The target was the mammalian protein bS6m, a component of the small subunit of the mitochondrial ribosome. Its binding site spread over one face of a helix and the neighbouring strands, mixing hydrophobic patches with charged side chains.

Target sequence: MPRYELALILKAMQRPETAAALKRTIEALMDRGAIVRDLENLGEKALPYRMSAHNQQHNRGGYFLVDFYAPTTTVESVVEHLSRDIDVIRGNIVKHPLTQELKECEGIVPVPPEEKLYSTKKRRK

Starting binder, a 71-residue minibinder with three helices: SAMRRRFLELARAMRAGDPEAGRLLGEFLILILEEGERAIANESPAQRRRREYRIRYVRYINAGLPLPPPQ

Computed backbone of the complex, before any changes:
């Protein structure tokens, strides 16, 4: 299964409401055949502009990334589900960057295994 | 790692229809949120740069813009 990231912006809410919205999102992913690998809390931050969602305007949001595997057909269904969730300001899915191996600590670009470096860097050529 | 494993176990059990797993996942998510807030409060400059890039990444994806360049 391909690997994706869900880029999620939730309403600024108290922790119980935020946890409930995250749980609904995880349920939606898994109901559609996804295997969730990780959830990253990026924190609450000002939005780049006042954003409207579900007839409300928002100045702040909670930012999250969800790392998951899923069939390619799952992506559109999940995005549609999120668009209907009143606590979700925005949600969209992209293919996960390159490797899935390491990842909680190292930036966005994983380092390939050392063996690949010897050949990929054209050291042999 | 232990936290990630427990998260995954609860998510899988919830998918299988275990209502107790669903309740526990909800409570565990509260703990994940609390830990995230503390980690942000105590983050190093390198961790802050990474988090700020990932926030920009989320903004770009949801605005339909091309992904931001690597740092």
């Amino acid at each position: 299964m391909p690997r994706y990231e869900l880029a999620l912006i939730l309403k600024a809410m108290q922790r119980p409401e935020t946890a409930a919205a995250l749980k609904r999102t995880i349920e939606a992913l898994m109901d559609r055949g996804a295997i969730v690998r990780d959830l990253e809390n990026l924190g609450e931050k000002a939005l780049p502009y006042r954003m409207s969602a579900h007839n409300q305007q928002h100045n702040r949001g909670g930012y999250f990334l969800v790392d998951f595997y899923a069939p390619t057909t799952t992506v559109e269904s999940v995005v549609e589900h999120l668009s209907r969730d009143i606590d979700v300001i925005r949600g969209n899915i992209v293919k996960h960057p390159l490797t899935q191996e390491l990842k909680e600590c190292e930036g966005i670009v994983p380092v390939p295994p050392e063996e690949k470096l010897y050949s990929t860097k054209k050291r042999r050529k | 790692s232990a936290m990630r494993r427990r998260f995954l176990e609860l998510a899988r059990a919830m998918r299988a229809g275990d209502p107790e797993a669903g309740r526990l996942l909800g409570e565990f998510l509260i703990l994940i949120l609390e830990e995230g807030e503390r980690a942000i409060a105590n983050e190093s400059p390198a961790q802050r740069r990474r988090r700020e890039y990932r926030i920009r990444y989320v903004r770009y994806i949801n605005a339909g813009l091309p992904l931001p360049p690597p740092q």

All structures and mutation effects were inferred from computed models of the interface, not measured. Each design was made from the best so far, called the template, and compared with it.

The first design combined p.Phe7Asn and p.Arg51Glu. Binder Phe7 lay against target Ile26, Val36, Asp38 and Leu39, while binder Arg51 touched target Leu42 and hydrogen-bonded to its backbone. The predicted effect: strongly unfavorable for binding. Asn7 bonded to the backbone of target Arg37, and Glu51 formed a salt bridge with target Lys45. These polar contacts probably could not replace those lost, though neither mutation was tested alone.

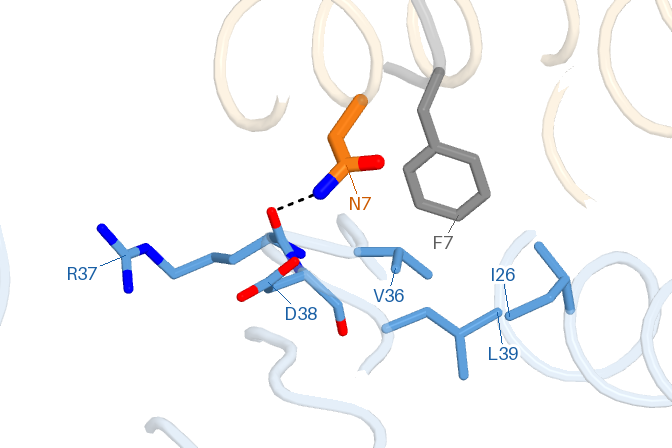
Mutation p.Phe7Asn beside target Ile26 and Val36 to Leu39, with the old side chain gray, the new one orange and target residues blue. Only one of the repeated predictions is pictured each time, with dashes for its possible hydrogen bonds; the discussion ignores those that don't recur across predictions.

Next came p.Leu8Met with p.Arg12Leu, both in helix 1. Binder Leu8 rested on target Arg37, and binder Arg12 had no stable partner. The effect on modelled binding was neutral, so the template stayed. Met8 kept the same contact and Leu12 only grazed target Ile35, apparently burying little new surface.

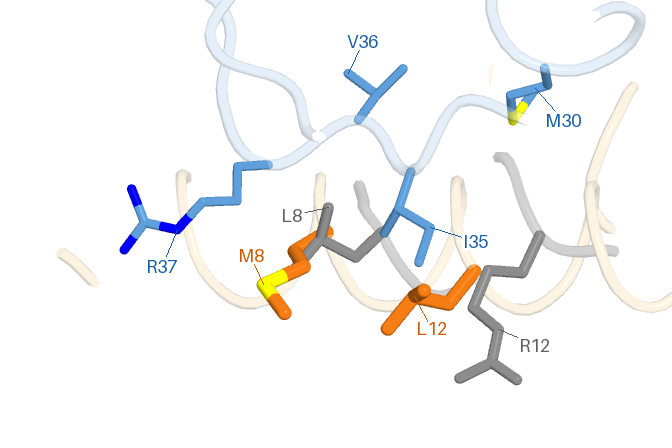
Mutations p.Leu8Met and p.Arg12Leu near target Met30, Ile35 and Arg37.

Another design paired p.Leu33Arg with p.Arg54His. In helix 2, binder Leu33 sat among target Arg15, Thr18, Ala19, Leu22 and Phe64; in helix 3, binder Arg54 formed salt bridges with target Glu5 and Glu40. In predicted binding, the advantage went to the template by a wide margin. The variant could not be placed reliably, so its contacts were unknown. A charge in a largely nonpolar pocket and lost salt bridges were both plausible causes.

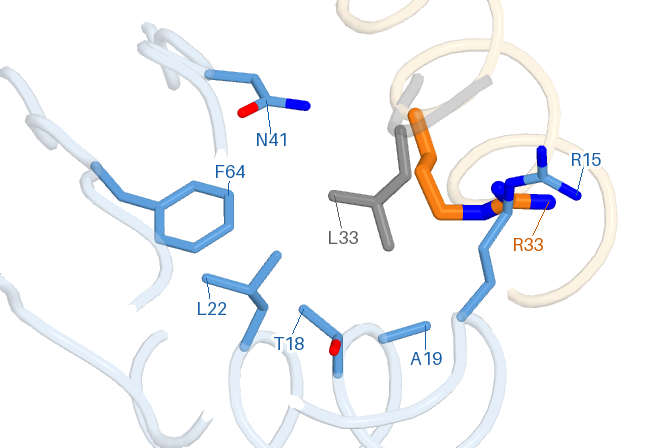
Mutation p.Leu33Arg, with the variant overlaid on the template's pose, near target Arg15, Leu22 and Phe64.

Mutations p.Leu33Ala and p.Arg51Lys altered that same leucine and the arginine bonded to target Leu42. The prediction was that they greatly weakened binding. Ala33 reached only target Arg15, and Lys51 touched target Leu42 without the hydrogen bond. An underfilled pocket, the missing bond or both may have been responsible.

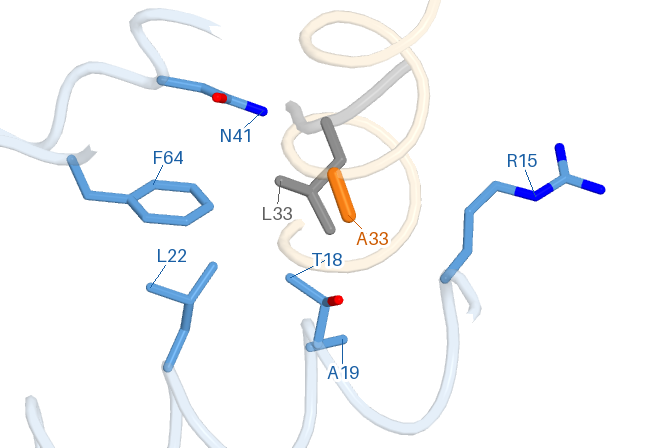
Mutation p.Leu33Ala among target Arg15, Thr18, Ala19, Leu22 and Phe64.

In helix 3, p.Tyr57Ser accompanied p.Arg59Asn. Binder Tyr57 hydrogen-bonded to target Glu5 and leaned on target Leu65; binder Arg59 engaged target Pro48, Tyr63 and the Ala46 backbone. For this pair, computed binding was higher, and the design became the template. Ser57 made no lasting contact, while Asn59 kept the packing on target Pro48 and the hydrogen bond to target Tyr63. The contacts did not readily explain the gain.

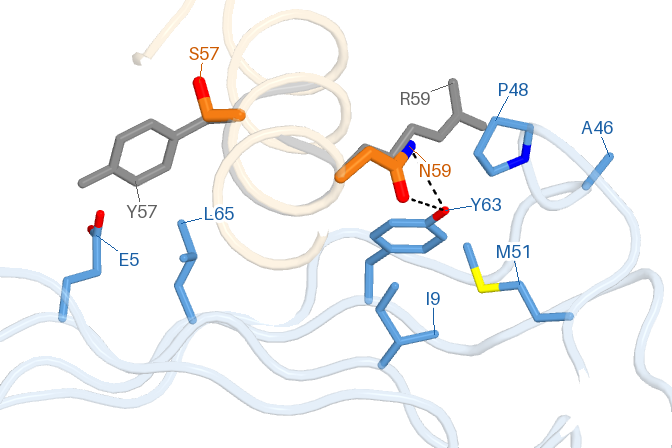
Mutations p.Tyr57Ser and p.Arg59Asn near target Glu5, Pro48, Tyr63 and Leu65.

Mutation p.Asn59Asp then replaced the amide facing target Pro48 and Tyr63 with a carboxylate. The predicted effect: neutral for binding, leaving Asn59 in the template. Asp59 made the same contacts, presumably because both residues have a similar shape and can accept a hydrogen bond.

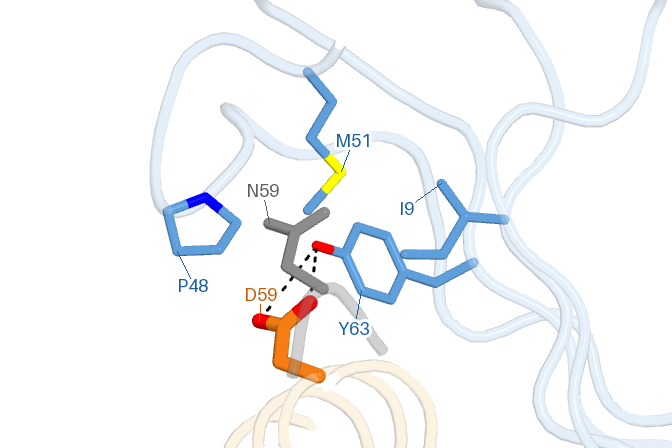
Mutation p.Asn59Asp beside target Pro48 and Tyr63.

The next design carried p.Arg51Ala and p.Asn62His. Binder Arg51 held target Leu42, and binder Asn62 hydrogen-bonded to the backbones of target Ala7, Gly91 and Asn92. The effect on expected binding was detrimental. Ala51 lost touch with the target; His62 still bonded to target Ala7 and Asn92, but not Gly91, and binder Ile61 lost its hold on target Asn92. A ring may have suited these strands less than a compact amide, though losing the arginine could also have mattered.

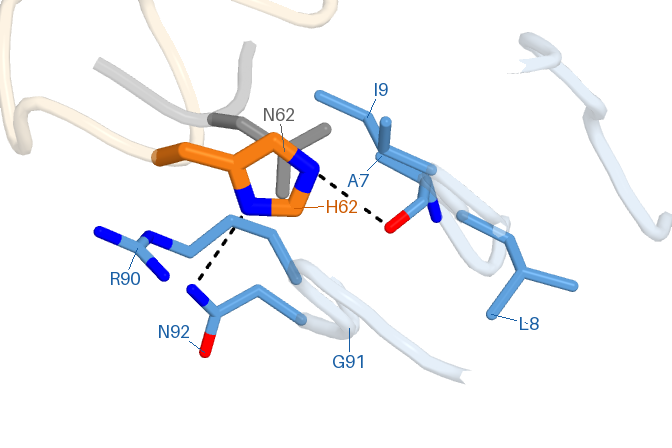
Mutation p.Asn62His among target Ala7, Ile9 and Arg90 to Asn92.

Mutation p.Leu33Asp changed only the leucine seated against target Leu22, Phe64 and their neighbours. In modelled binding, the template had the advantage. Asp33 formed a salt bridge with target Arg15 and a hydrogen bond with target Asn41, but gave up most of the pocket. Hydrophobic filling seemed worth more here than polar pairing.

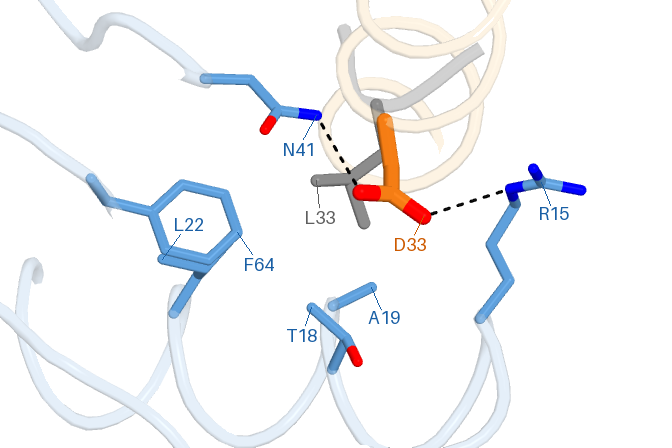
Mutation p.Leu33Asp near target Arg15, Leu22, Asn41 and Phe64.

Mutations p.Phe7Leu and p.Glu34Ala came together. In this template, binder Phe7 touched target Ile26 and Val36, and binder Glu34 formed a salt bridge with target Arg15. The pair was expected to strengthen binding, and both were carried forward. Leu7 merely brushed target Met30 and Val36 to Asp38, Ala34 still touched target Arg15, and binder Met3 and Leu25 gained contacts. A small resettling may have helped, but the cause was unclear.

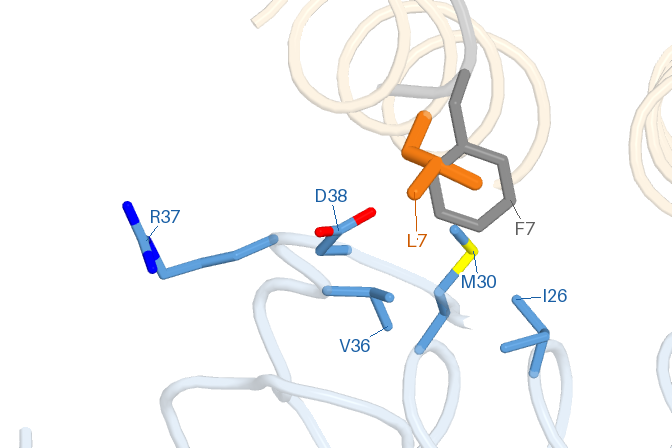
Mutation p.Phe7Leu near target Ile26, Met30 and Val36 to Asp38.

Mutation p.Met14Asn replaced a helix 1 methionine lying across target Glu27 and Met30. For this design, predicted binding was lower. Asn14 scarcely reached target Glu27, suggesting that a short polar side chain could not cover the same surface.

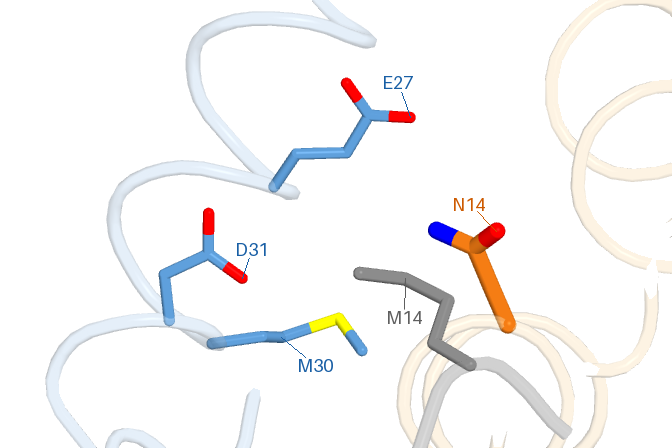
Mutation p.Met14Asn beside target Glu27, Met30 and Asp31.

In helix 2, p.Leu25Phe enlarged a residue resting on target Lys23 and Ile26. The computed effect: unfavorable for binding. Phe25 kept both partners, but binder Met3, Ile30 and Ile32 lost contacts, perhaps because the ring nudged the binder out of place.

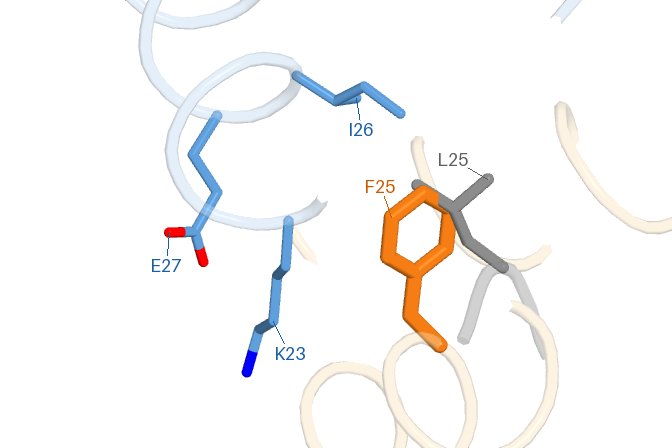
Mutation p.Leu25Phe against target Lys23, Ile26 and Glu27.

Mutation p.Asn59Ile made the residue hydrogen-bonded to target Tyr63 nonpolar. Its effect on predicted binding was neutral, and the template stood. Ile59 lay against target Pro48 and Tyr63 without the bond, which therefore appeared dispensable.

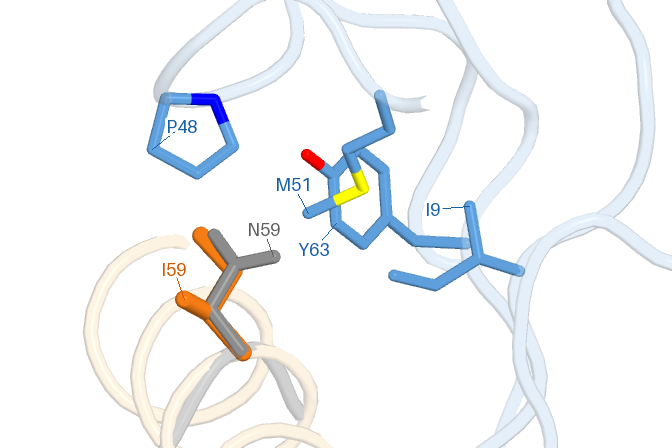
Mutation p.Asn59Ile near target Ile9, Pro48, Met51 and Tyr63.

Another helix 2 design joined p.Gly22Lys and p.Leu29Tyr. Binder Gly22 skimmed target Lys23 and Glu27, while binder Leu29 nestled against target Ala19, Leu22 and Lys23. The comparison of computed binding went heavily to the template. Lys22 found no stable partner; Tyr29 extended to target Ile26 and Leu39, but binder Leu25 came off the target helix. Added bulk at either position may have wedged the helices apart.

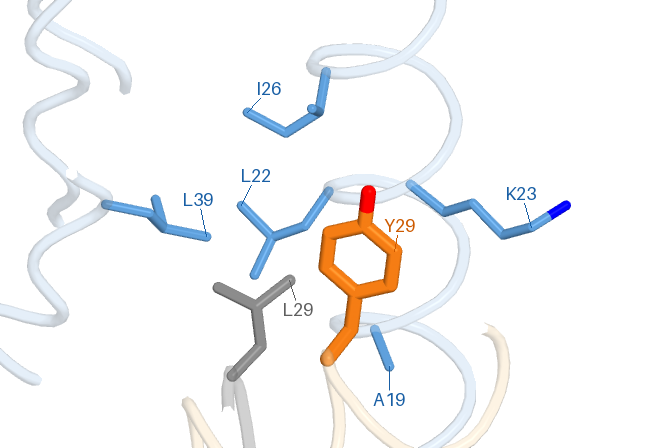
Mutation p.Leu29Tyr among target Ala19, Leu22, Lys23, Ile26 and Leu39.

Mutation p.Ile32Trp enlarged a helix 2 residue that touched target Leu39. The prediction was that it strengthened binding, and it joined the template. Trp32 spanned target Leu22, Leu39, Glu40, Asn41 and Phe64. Its broad indole probably filled space between the target's helix and strands that isoleucine had left open.

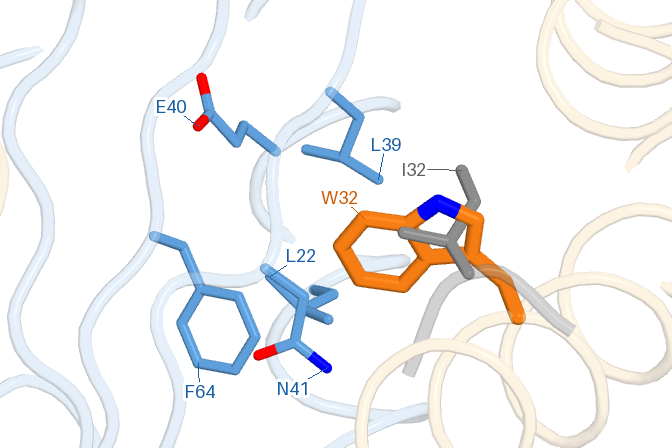
Mutation p.Ile32Trp among target Leu22, Leu39, Glu40, Asn41 and Phe64.

Mutation p.Ser57Tyr restored the starting residue where serine made no lasting contact. For this reversal, modelled binding was steady, so Ser57 remained. Tyr57 regained target Glu5 and Leu65 to no evident benefit. This hinted that the earlier gain came from replacing binder Arg59, although the template had since changed.

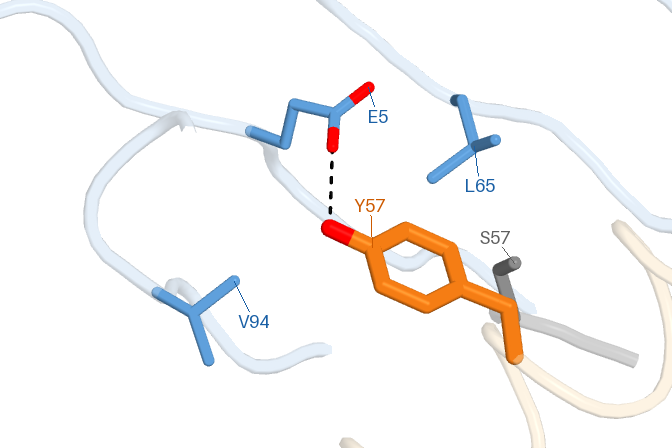
Mutation p.Ser57Tyr near target Glu5, Leu65 and Val94.

In helix 1, p.Arg4Ser replaced an arginine that formed a salt bridge with target Asp38 and bonded to the backbone of target Arg37, near that residue's like charge. The predicted effect: unfavorable for binding. Ser4 made only a hydrogen bond to target Asp38, suggesting that the arginine's attractions had outweighed the repulsion.

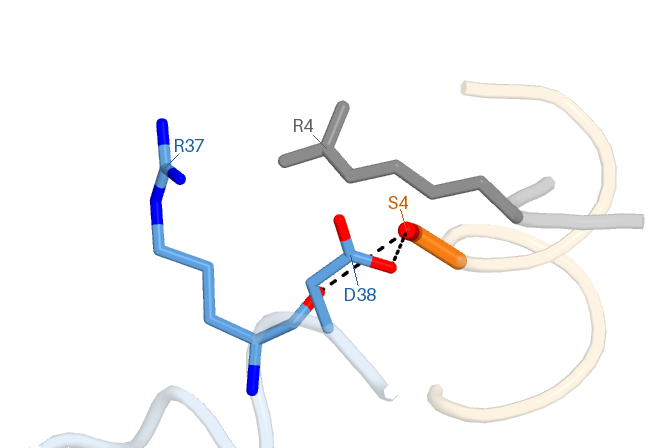
Mutation p.Arg4Ser beside target Arg37 and Asp38.

Mutation p.Arg15Phe changed the binder's own Arg15, which leaned on target Ile35. Its effect on expected binding was detrimental. Phe15 lay on target Met30 instead, while binder Met14 lost that contact and binder Arg4 lost its backbone bond. The ring may have competed with its neighbour and shifted helix 1.

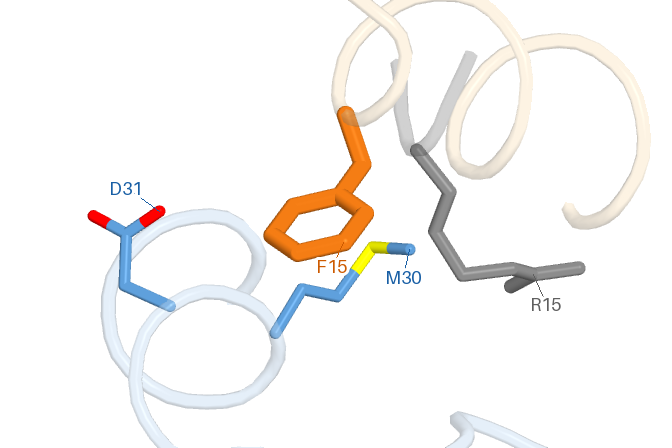
Mutation p.Arg15Phe near target Met30 and Asp31, with the old binder overlaid on the new pose.

The best design overall carried p.Phe7Leu, p.Ile32Trp, p.Glu34Ala, p.Tyr57Ser and p.Arg59Asn. Its predicted binding ranked far above that of the start, and its interface was modelled with confidence.

Final sequence: SAMRRRLLELARAMRAGDPEAGRLLGEFLILWLAEGERAIANESPAQRRRREYRIRSVNYINAGLPLPPPQ

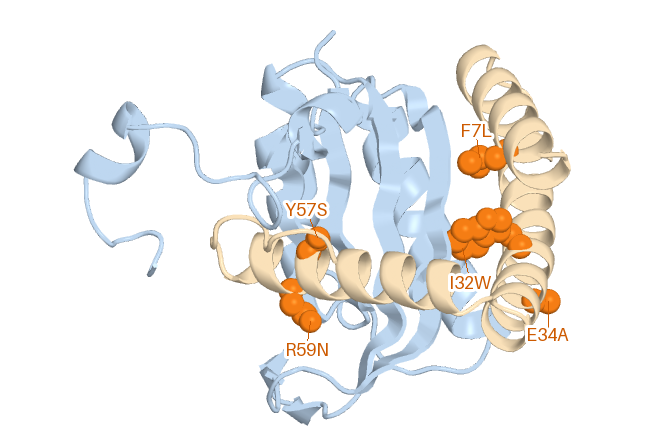
The whole final complex, with the target pale blue, the binder pale orange and side chains differing from the start as orange spheres.

The predictions favored a hydrophobic centre on binder helix 2: tryptophan at 32 and leucine at 33 against target Leu22 and Phe64, with leucines at 25 and 29 along the target helix. On helix 1, they favored a long nonpolar Met14 and arginines at 4 and 15. On helix 3, the best designs kept Arg51 and Asn62 bonded to the target backbone and Arg54 paired with target Glu5 and Glu40, although these were changed only in pairs of mutations. Binder position 57 accepted serine or tyrosine, and 59 accepted asparagine, aspartate or isoleucine.

The predictions argued against aspartate at binder position 33, short polar residues at 4 and 14, and phenylalanine at 15 and 25. With less certainty, since the mutations were paired, they also disfavored alanine or arginine at 33, asparagine at 7, and extra bulk at 22 and 29.